The binder, a nanobody, covers a patch of ribosomal protein bL21 from an unclassified Candidatus Saccharibacteria organism. This surface is made of β-strands and neighbouring loops, with hydrophobic side chains lying among polar groups. All the structures and binding outcomes here are computed, and none has been measured.

Target sequence: MADKTTKKAVIATGGKQYLVSEGETLLVELLTPAKDASFEALMVIDGDNVTVGAPIVEGVKVTADITEQVVKADKITAIRYKAKKRVHKTKGHRQRHTQIKITKIS

Starting nanobody: QVQLQESGGGLVQAGGSLRLSCVASGRTISDYAMVWFRQAPGKERKFVAAILGDSTVYAESVKGRFTISRDNAKNTVHLQMNSLKPEDTAVYYCHSLIGYPYGNYWGKGTQVTVSS

Here is the predicted structure of the unmutated complex.
């Protein structure tokens, strides 16, 4: 059997779950400042082979680089006018995320 | 307490279609992975499909024939099964890791029988 794998894992952080692959960039709930992060896997999907955690899959870690520590989520206010950055936002939001890039599912 | 209940199974001829549903109660499923497994008589339980958010994953044996989807308003996950084969005969189980702390939740299963 060939080893071409699209291994994926389900991780949980900040009360949410994410289905991730190596090399994927995603936004997660704000993390403590660091260069990188490590997560337990709730499930590992490796082709047709699926390991379900009880609730954690023992011996599997999902590692990631933190590529942007703080990314703000904005509500879209639709004043599409442009020439310069001219935006009339009705409010700032406090919803903050961390951008990560998955480096390894092992 | 989370409960998962499957429905939609039955007897169908090869080439036919069925649509399975898994209704969750006790927790909203929108932020959790939902998975279908199946178990043929005398065999171990095998992965069929998973959905989380807009992402889906399928076993090779069902790609192109089965579609997993969810309806968050009804707290339900569906499995549309087309071009059914006798090899698809199994009890189909819905599974998720929902709640805090995360628990392993399984439905009781729904029988799908595909006659040749």
């Amino acid at each position: 059997m060939a080893d071409k794998t699209t291994k994926k894992a389900v991780i949980a952080t900040g009360g949410k779950q994410y289905l991730v692959s190596e090399g994927e960039t995603l936004l997660v709930e704000l993390l403590t400042p660091a260069k990188d992060a490590s997560f337990e896997a709730l499930m590992v999907i490796d082709g047709d082979n699926v390991t379900v955690g009880a609730p954690i899959v023992e011996g599997v870690k999902v590692t990631a680089d933190i590529t942007e520590q703080v990314v703000k989520a904005d509500k879209i206010t639709a004043i599409r006018y442009k020439a310069k950055k001219r935006v009339h936002k009705t409010k700032g939001h406090r919803q903050r995320h961390t951008q990560i890039k998955i480096t390894k599912i092992s | 307490q989370v409960q998962l209940q499957e429905s939609g199974g039955g007897l169908v001829q090869a080439g036919g279609s069925l649509r399975l549903s898994c209704v969750a109660s006790g927790r909203t499923i929108s932020d959790y992975a939902m998975v279908w497994f199946r178990q043929a008589p005398g065999k171990e339980r095998k992965f069929v499909a998973a959905i989380l958010g807009d992402s889906t994953v399928y076993a090779e044996s069902v790609k192109g024939r089965f579609t997993i989807s969810r309806d968050n308003a009804k707290n339900t996950v569906h499995l549309q099964m087309n071009s059914l084969k006798p090899e698809d005969t199994a009890v189909y189980y819905c599974h998720s890791l929902i709640g805090y702390p995360y628990g392993n939740y399984w439905g009781k299963g729904t029988q799908v029988t595909v006659s040749s």

Numbering runs sequentially along each chain, not by an antibody scheme. Initially, CDR1 and CDR2 sit over the target's V10, Q17 to L19 and M43, while CDR3 reaches its A12, L42, V52 and G53. The framework aromatics F37 and F47 cover target I45, V50 and V52. Each round makes its swaps on the current lead, beginning with this design, and is compared with it.

## Round 1: all three CDRs

With A33→S, L52→W, V57→W and N104→Y, the predicted complex seems just as tightly bound, so the lead stands. The binder repositions, and its CDR2 tryptophans spread across target V10, Q17 to L19, M43, I45 and V50. However, binder positions 33 and 104 lose their hydrogen bonds to target Q17 and G53, which may offset the extra hydrophobic coverage.

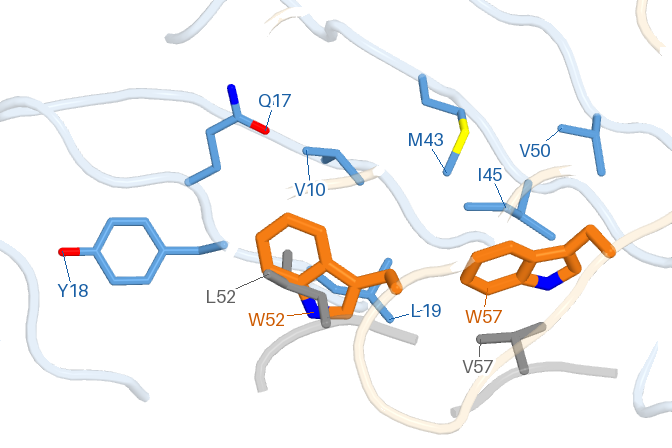
L52→W and V57→W, with old side chains gray, new ones orange and target residues, including L19, M43 and I45, blue. Each close-up shows one of several predicted models, with close polar atoms joined by dashes; the description keeps to bonds found in a majority of the models.

## Round 2: positions 31 and 55

In the presence of D31→N and S55→G, predicted binding appears unaffected, and neither is kept. In CDR1, N31 goes from grazing target Q17 to bonding with it backbone to backbone and touching K16. Binder position 55 still only brushes target L19. In CDR3, Y100 gains contacts as Y102 loses them, perhaps an even trade.

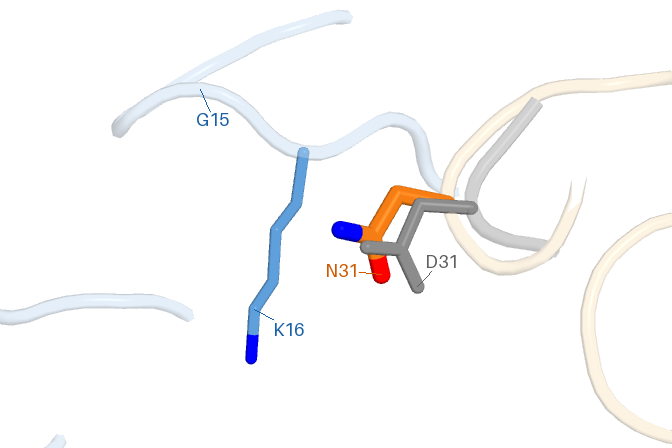
D31→N beside target G15 and K16.

## Round 3: position 32

The modelled interface after Y32→Q is plausibly as stable as before, leaving the lead unchanged. The CDR1 ring rests against target Q17, whereas the glutamine hydrogen-bonds to it. Either kind of contact apparently serves.

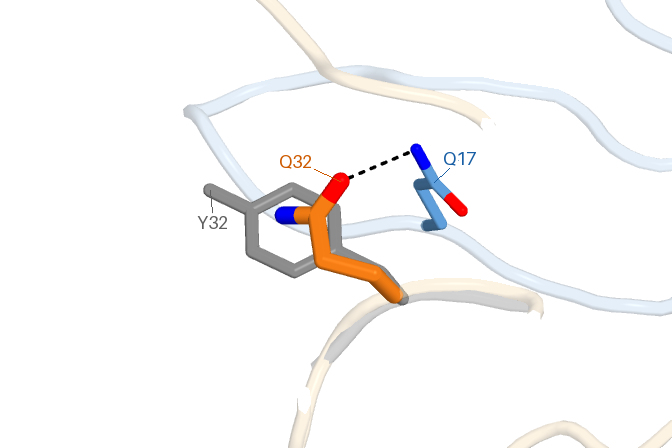
Y32→Q next to target Q17.

## Round 4: position 33

With A33→D, the predicted complex seems more loosely bound, and the swap is dropped. The CDR1 alanine fits against target V10 while its backbone bonds to Q17. The aspartate variant cannot be placed reliably, so its contacts are unknown, but burying a charge on this hydrophobic spot is probably costly.

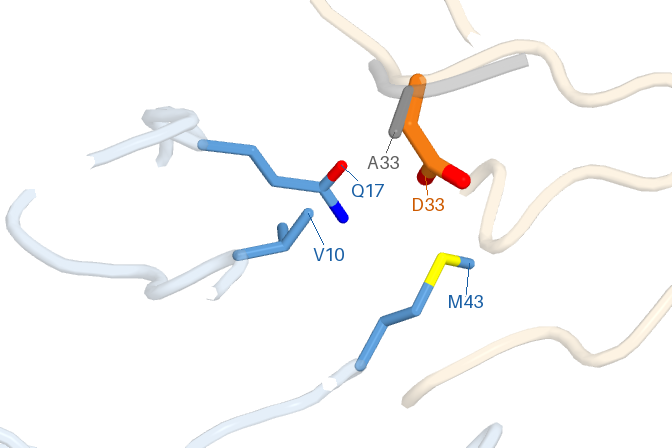
A33→D near target V10, Q17 and M43.

## Round 5: CDR2

In the presence of L52→R and S55→Y, predicted binding appears diminished, so the lead stays. R52 bonds to the target's Q17 backbone but gives up the leucine's contact with Y18. Y55 reaches target K8, L19 and S21, while binder Y102 leaves A12 and L42. The new hydrogen bonds may not repay the lost packing.

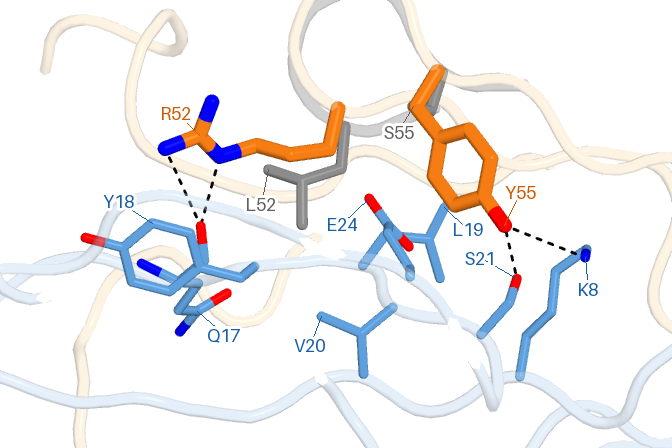
L52→R and S55→Y along target Q17 to S21, with K8 nearby.

## Round 6: position 95

The modelled interface after H95→Y is plausibly more stable, making this the current lead. Both rings, at the base of CDR3, lie against target V52, and binder L97 now also touches V10. The contacts change little, but the larger tyrosine may cover this hydrophobic surface better.

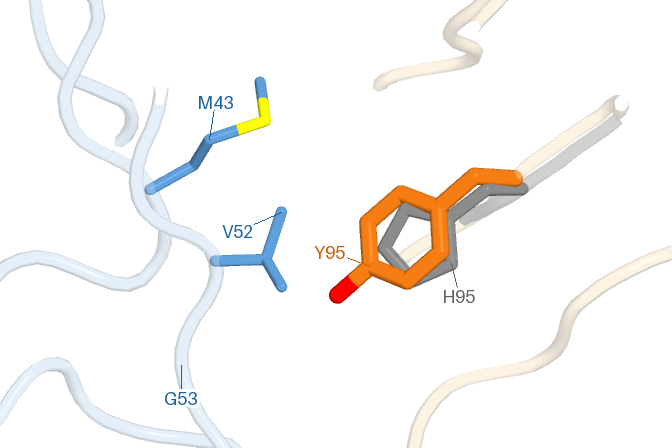
H95→Y beside target M43, V52 and G53.

## Round 7: CDR1 and CDR3

With V35→G, L97→R, Y100→M and P101→S, the predicted complex seems more loosely bound, and the set is discarded. R97 adds bonds to the target backbone at L42, G53 and P55, and position 101 stays marginal. But G35 abandons target M43, and M100 loses the tyrosine's hold on A12, L42 and P55. Lost packing again seems to outweigh added hydrogen bonds.

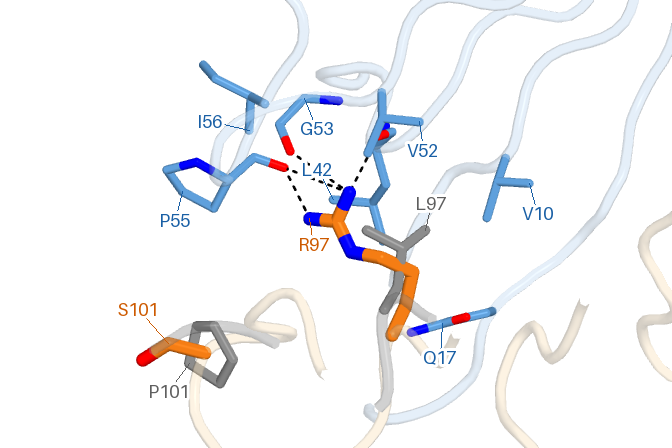
L97→R and P101→S near target L42, G53 and P55.

## Round 8: CDR1 and CDR2

In the presence of Y32→L, A33→V, V35→F and L52→E, predicted binding appears unaffected, so the lead holds. L32 settles against target Q17, V33 adds Y18, and F35 keeps M43. E52 trades contact with target Q17 for a bond to the L19 backbone. CDR1 seems to accommodate these hydrophobic replacements, at least in combination.

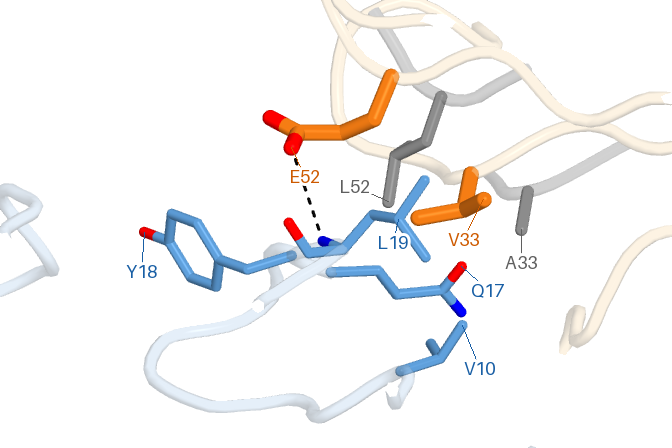
L52→E and A33→V against target V10 and Q17 to L19.

## Round 9: positions 32, 35, 95 and 100

The modelled interface after Y32→W, V35→G, Y95→G and Y100→E is plausibly much less stable, and nothing carries forward. W32 leans on target Q17, but the glycines vacate M43 and V52, and E100 finds no lasting partner. The binder sits differently, probably because so much of its hydrophobic footing is gone.

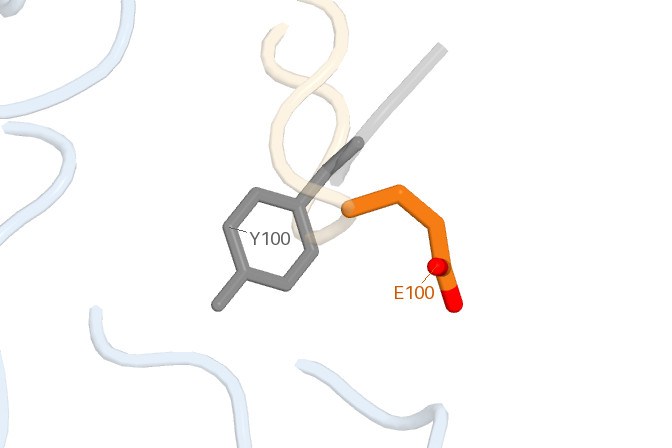
Y100→E, with the old binder overlaid on the new pose and no target residue close enough to draw.

## Round 10: positions 97 and 100

With L97→Y and Y100→T, the predicted complex seems more loosely bound, so the lead stays. Y97 bonds to the target backbone at L42 and G53 but loses V10 and Q17. T100 no longer holds target A12, L42 or P55, and binder F37 slips off V50. The new ring apparently cannot cover these losses.

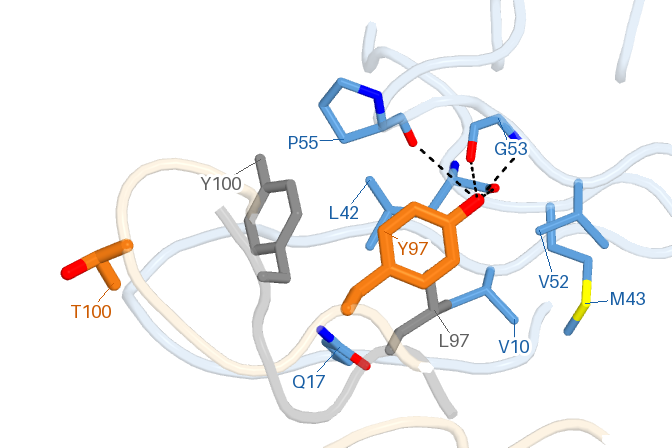
L97→Y and Y100→T near target L42, G53 and P55.

## Round 11: positions 35 and 95

In the presence of V35→T and Y95→R, predicted binding appears diminished, and both are dropped. Threonine only skims target M43, which the valine contacts well. Arginine keeps target V52 and bonds to the G53 backbone, but together the swaps put polar groups on a greasy surface, a likely penalty.

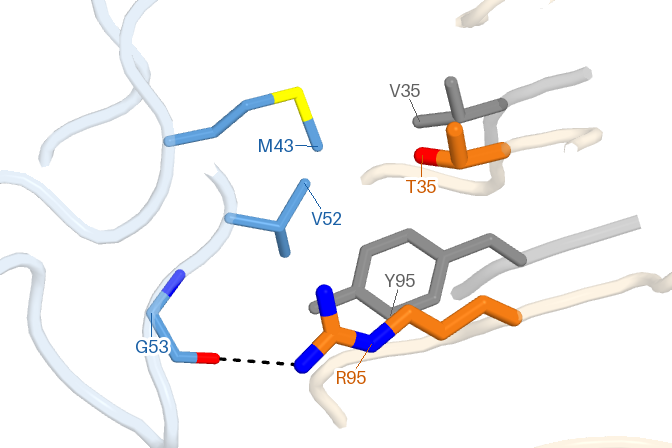
Y95→R and V35→T beside target M43, V52 and G53.

## Round 12: CDR2 and CDR3

The modelled interface after L52→V, S55→V, L97→E and N104→S is plausibly more stable, and all four enter the lead. The binder's V52 keeps target Q17 to L19, and V55 makes a firmer contact with L19. E97 exchanges target V10 for P55, while S104 loses the bond to G53. Elsewhere, binder D31 engages target K16 and Q17, and Y95 reaches M43. Closer packing may explain the gain, though no single swap can be credited.

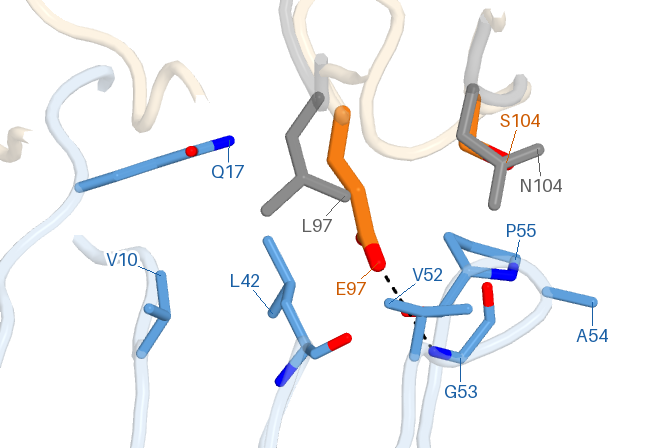
L97→E and N104→S near target L42, G53 and P55.

## Round 13: position 97

With E97→Q, the predicted complex seems just as tightly bound, so glutamate stays. Both keep target L42 and the bond from their own backbone to Q17. Glutamine also bonds to the target's G53 and P55 backbone without evident benefit, and the tie suggests that the negative charge is dispensable.

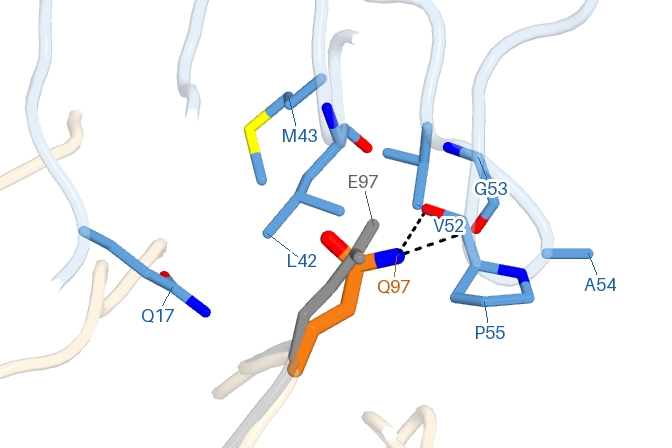
E97→Q among target Q17, L42, G53 and P55.

## Round 14: CDR1

In the presence of D31→S and Y32→E, predicted binding appears enhanced, and the pair joins the lead. S31 lets go of target K16 but still bonds to the Q17 backbone, and E32 takes over the tyrosine's contact with Q17. Farther away, binder S104 bonds to target G53 and F47 meets D48. These modest changes do not clearly explain the gain.

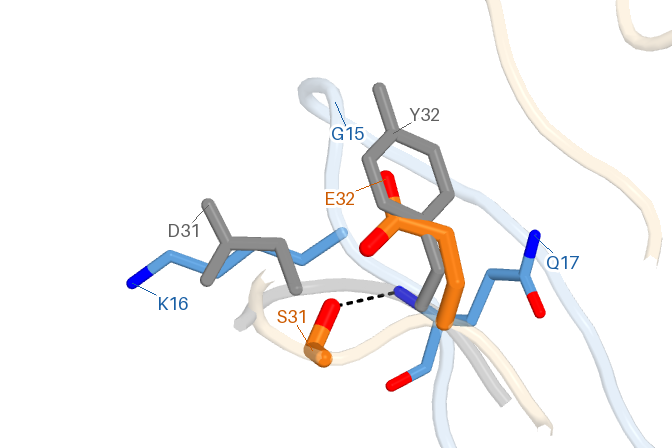
D31→S and Y32→E beside target G15, K16 and Q17.

## Round 15: positions 31 and 102

The modelled interface after S31→P and Y102→F is plausibly far less stable, so the lead is retained. Proline, which has neither a hydroxyl nor a backbone NH, loses the bond to target Q17. F102 loses the tyrosine's contacts with target A12 and Q17, and binder S104 releases G53. Either swap could be responsible.

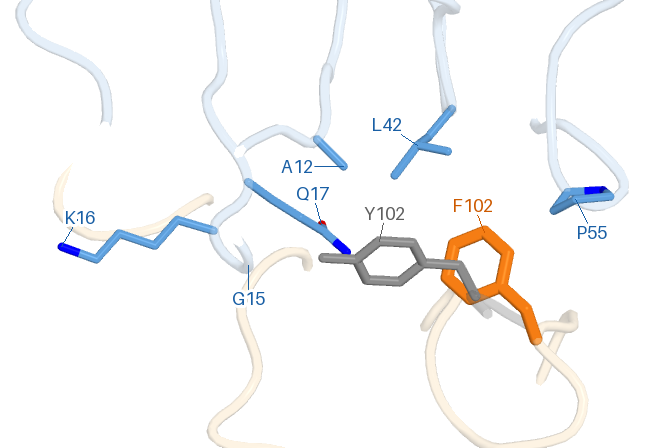
Y102→F near target A12, Q17 and L42.

## Round 16: positions 32, 33, 95 and 102

With E32→Q, A33→R, Y95→K and Y102→F, the predicted complex seems much more loosely bound, and the lead stands. The binder moves, with R33 leaving target V10, M43 and Q17 for G53 and P55. Q32, K95 and F102 make no persistent contact. Long, charged side chains probably fit poorly where alanine and tyrosine cover hydrophobic surface.

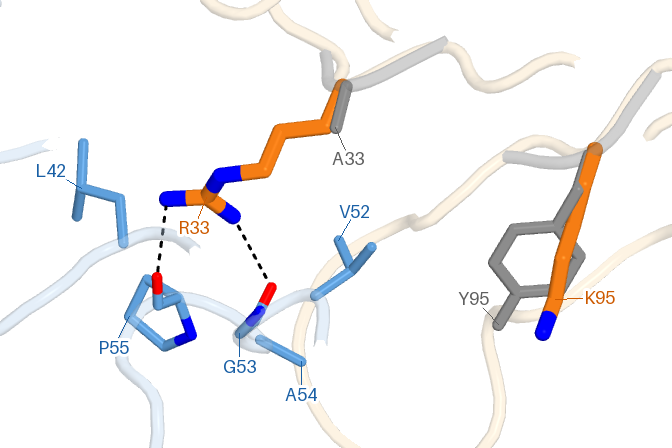
A33→R and Y95→K near target V52, G53 and P55, with the old binder overlaid on the new pose.

## The resulting design

The best design overall comes from round 14 and carries D31→S, Y32→E, L52→V, S55→V, H95→Y, L97→E and N104→S. It is predicted to bind far better than the start, with a confidently modelled interface.

Final nanobody: QVQLQESGGGLVQAGGSLRLSCVASGRTISSEAMVWFRQAPGKERKFVAAIVGDVTVYAESVKGRFTISRDNAKNTVHLQMNSLKPEDTAVYYCYSEIGYPYGSYWGKGTQVTVSS

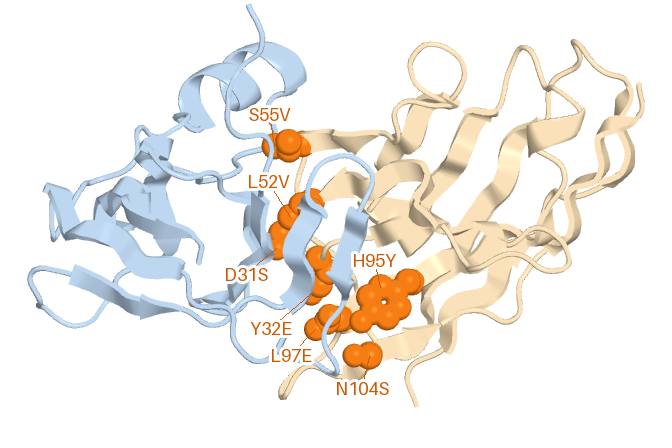
The final complex, with the target pale blue, the binder pale orange and side chains that differ from the start as orange spheres.

## What this target wants

The predictions favor hydrophobic cover over target V10, M43, V50 and V52. On the binder, that means a small nonpolar residue at 33, a hydrophobic one at 35 and tyrosine at 95, the only gain traced to a single swap. The framework's F37 and F47 complete this cover, though neither is varied. In CDR2, valines at 52 and 55 suit target L19.

Target Q17 is the polar hub, bonded by binder S31 and the backbones of 33 and 97, while S104 bonds to target G53. Binder position 32 tolerates varied side chains, and 97 takes glutamate or glutamine.

The predictions disfavor aspartate at binder position 33. With less certainty, since these swaps come in groups, they also argue against arginine at 33, glycine or threonine at 35, glycine or positive charge at 95, proline at 31, and replacing Y100 or Y102. Above all, they discourage giving up hydrophobic packing to gain hydrogen bonds.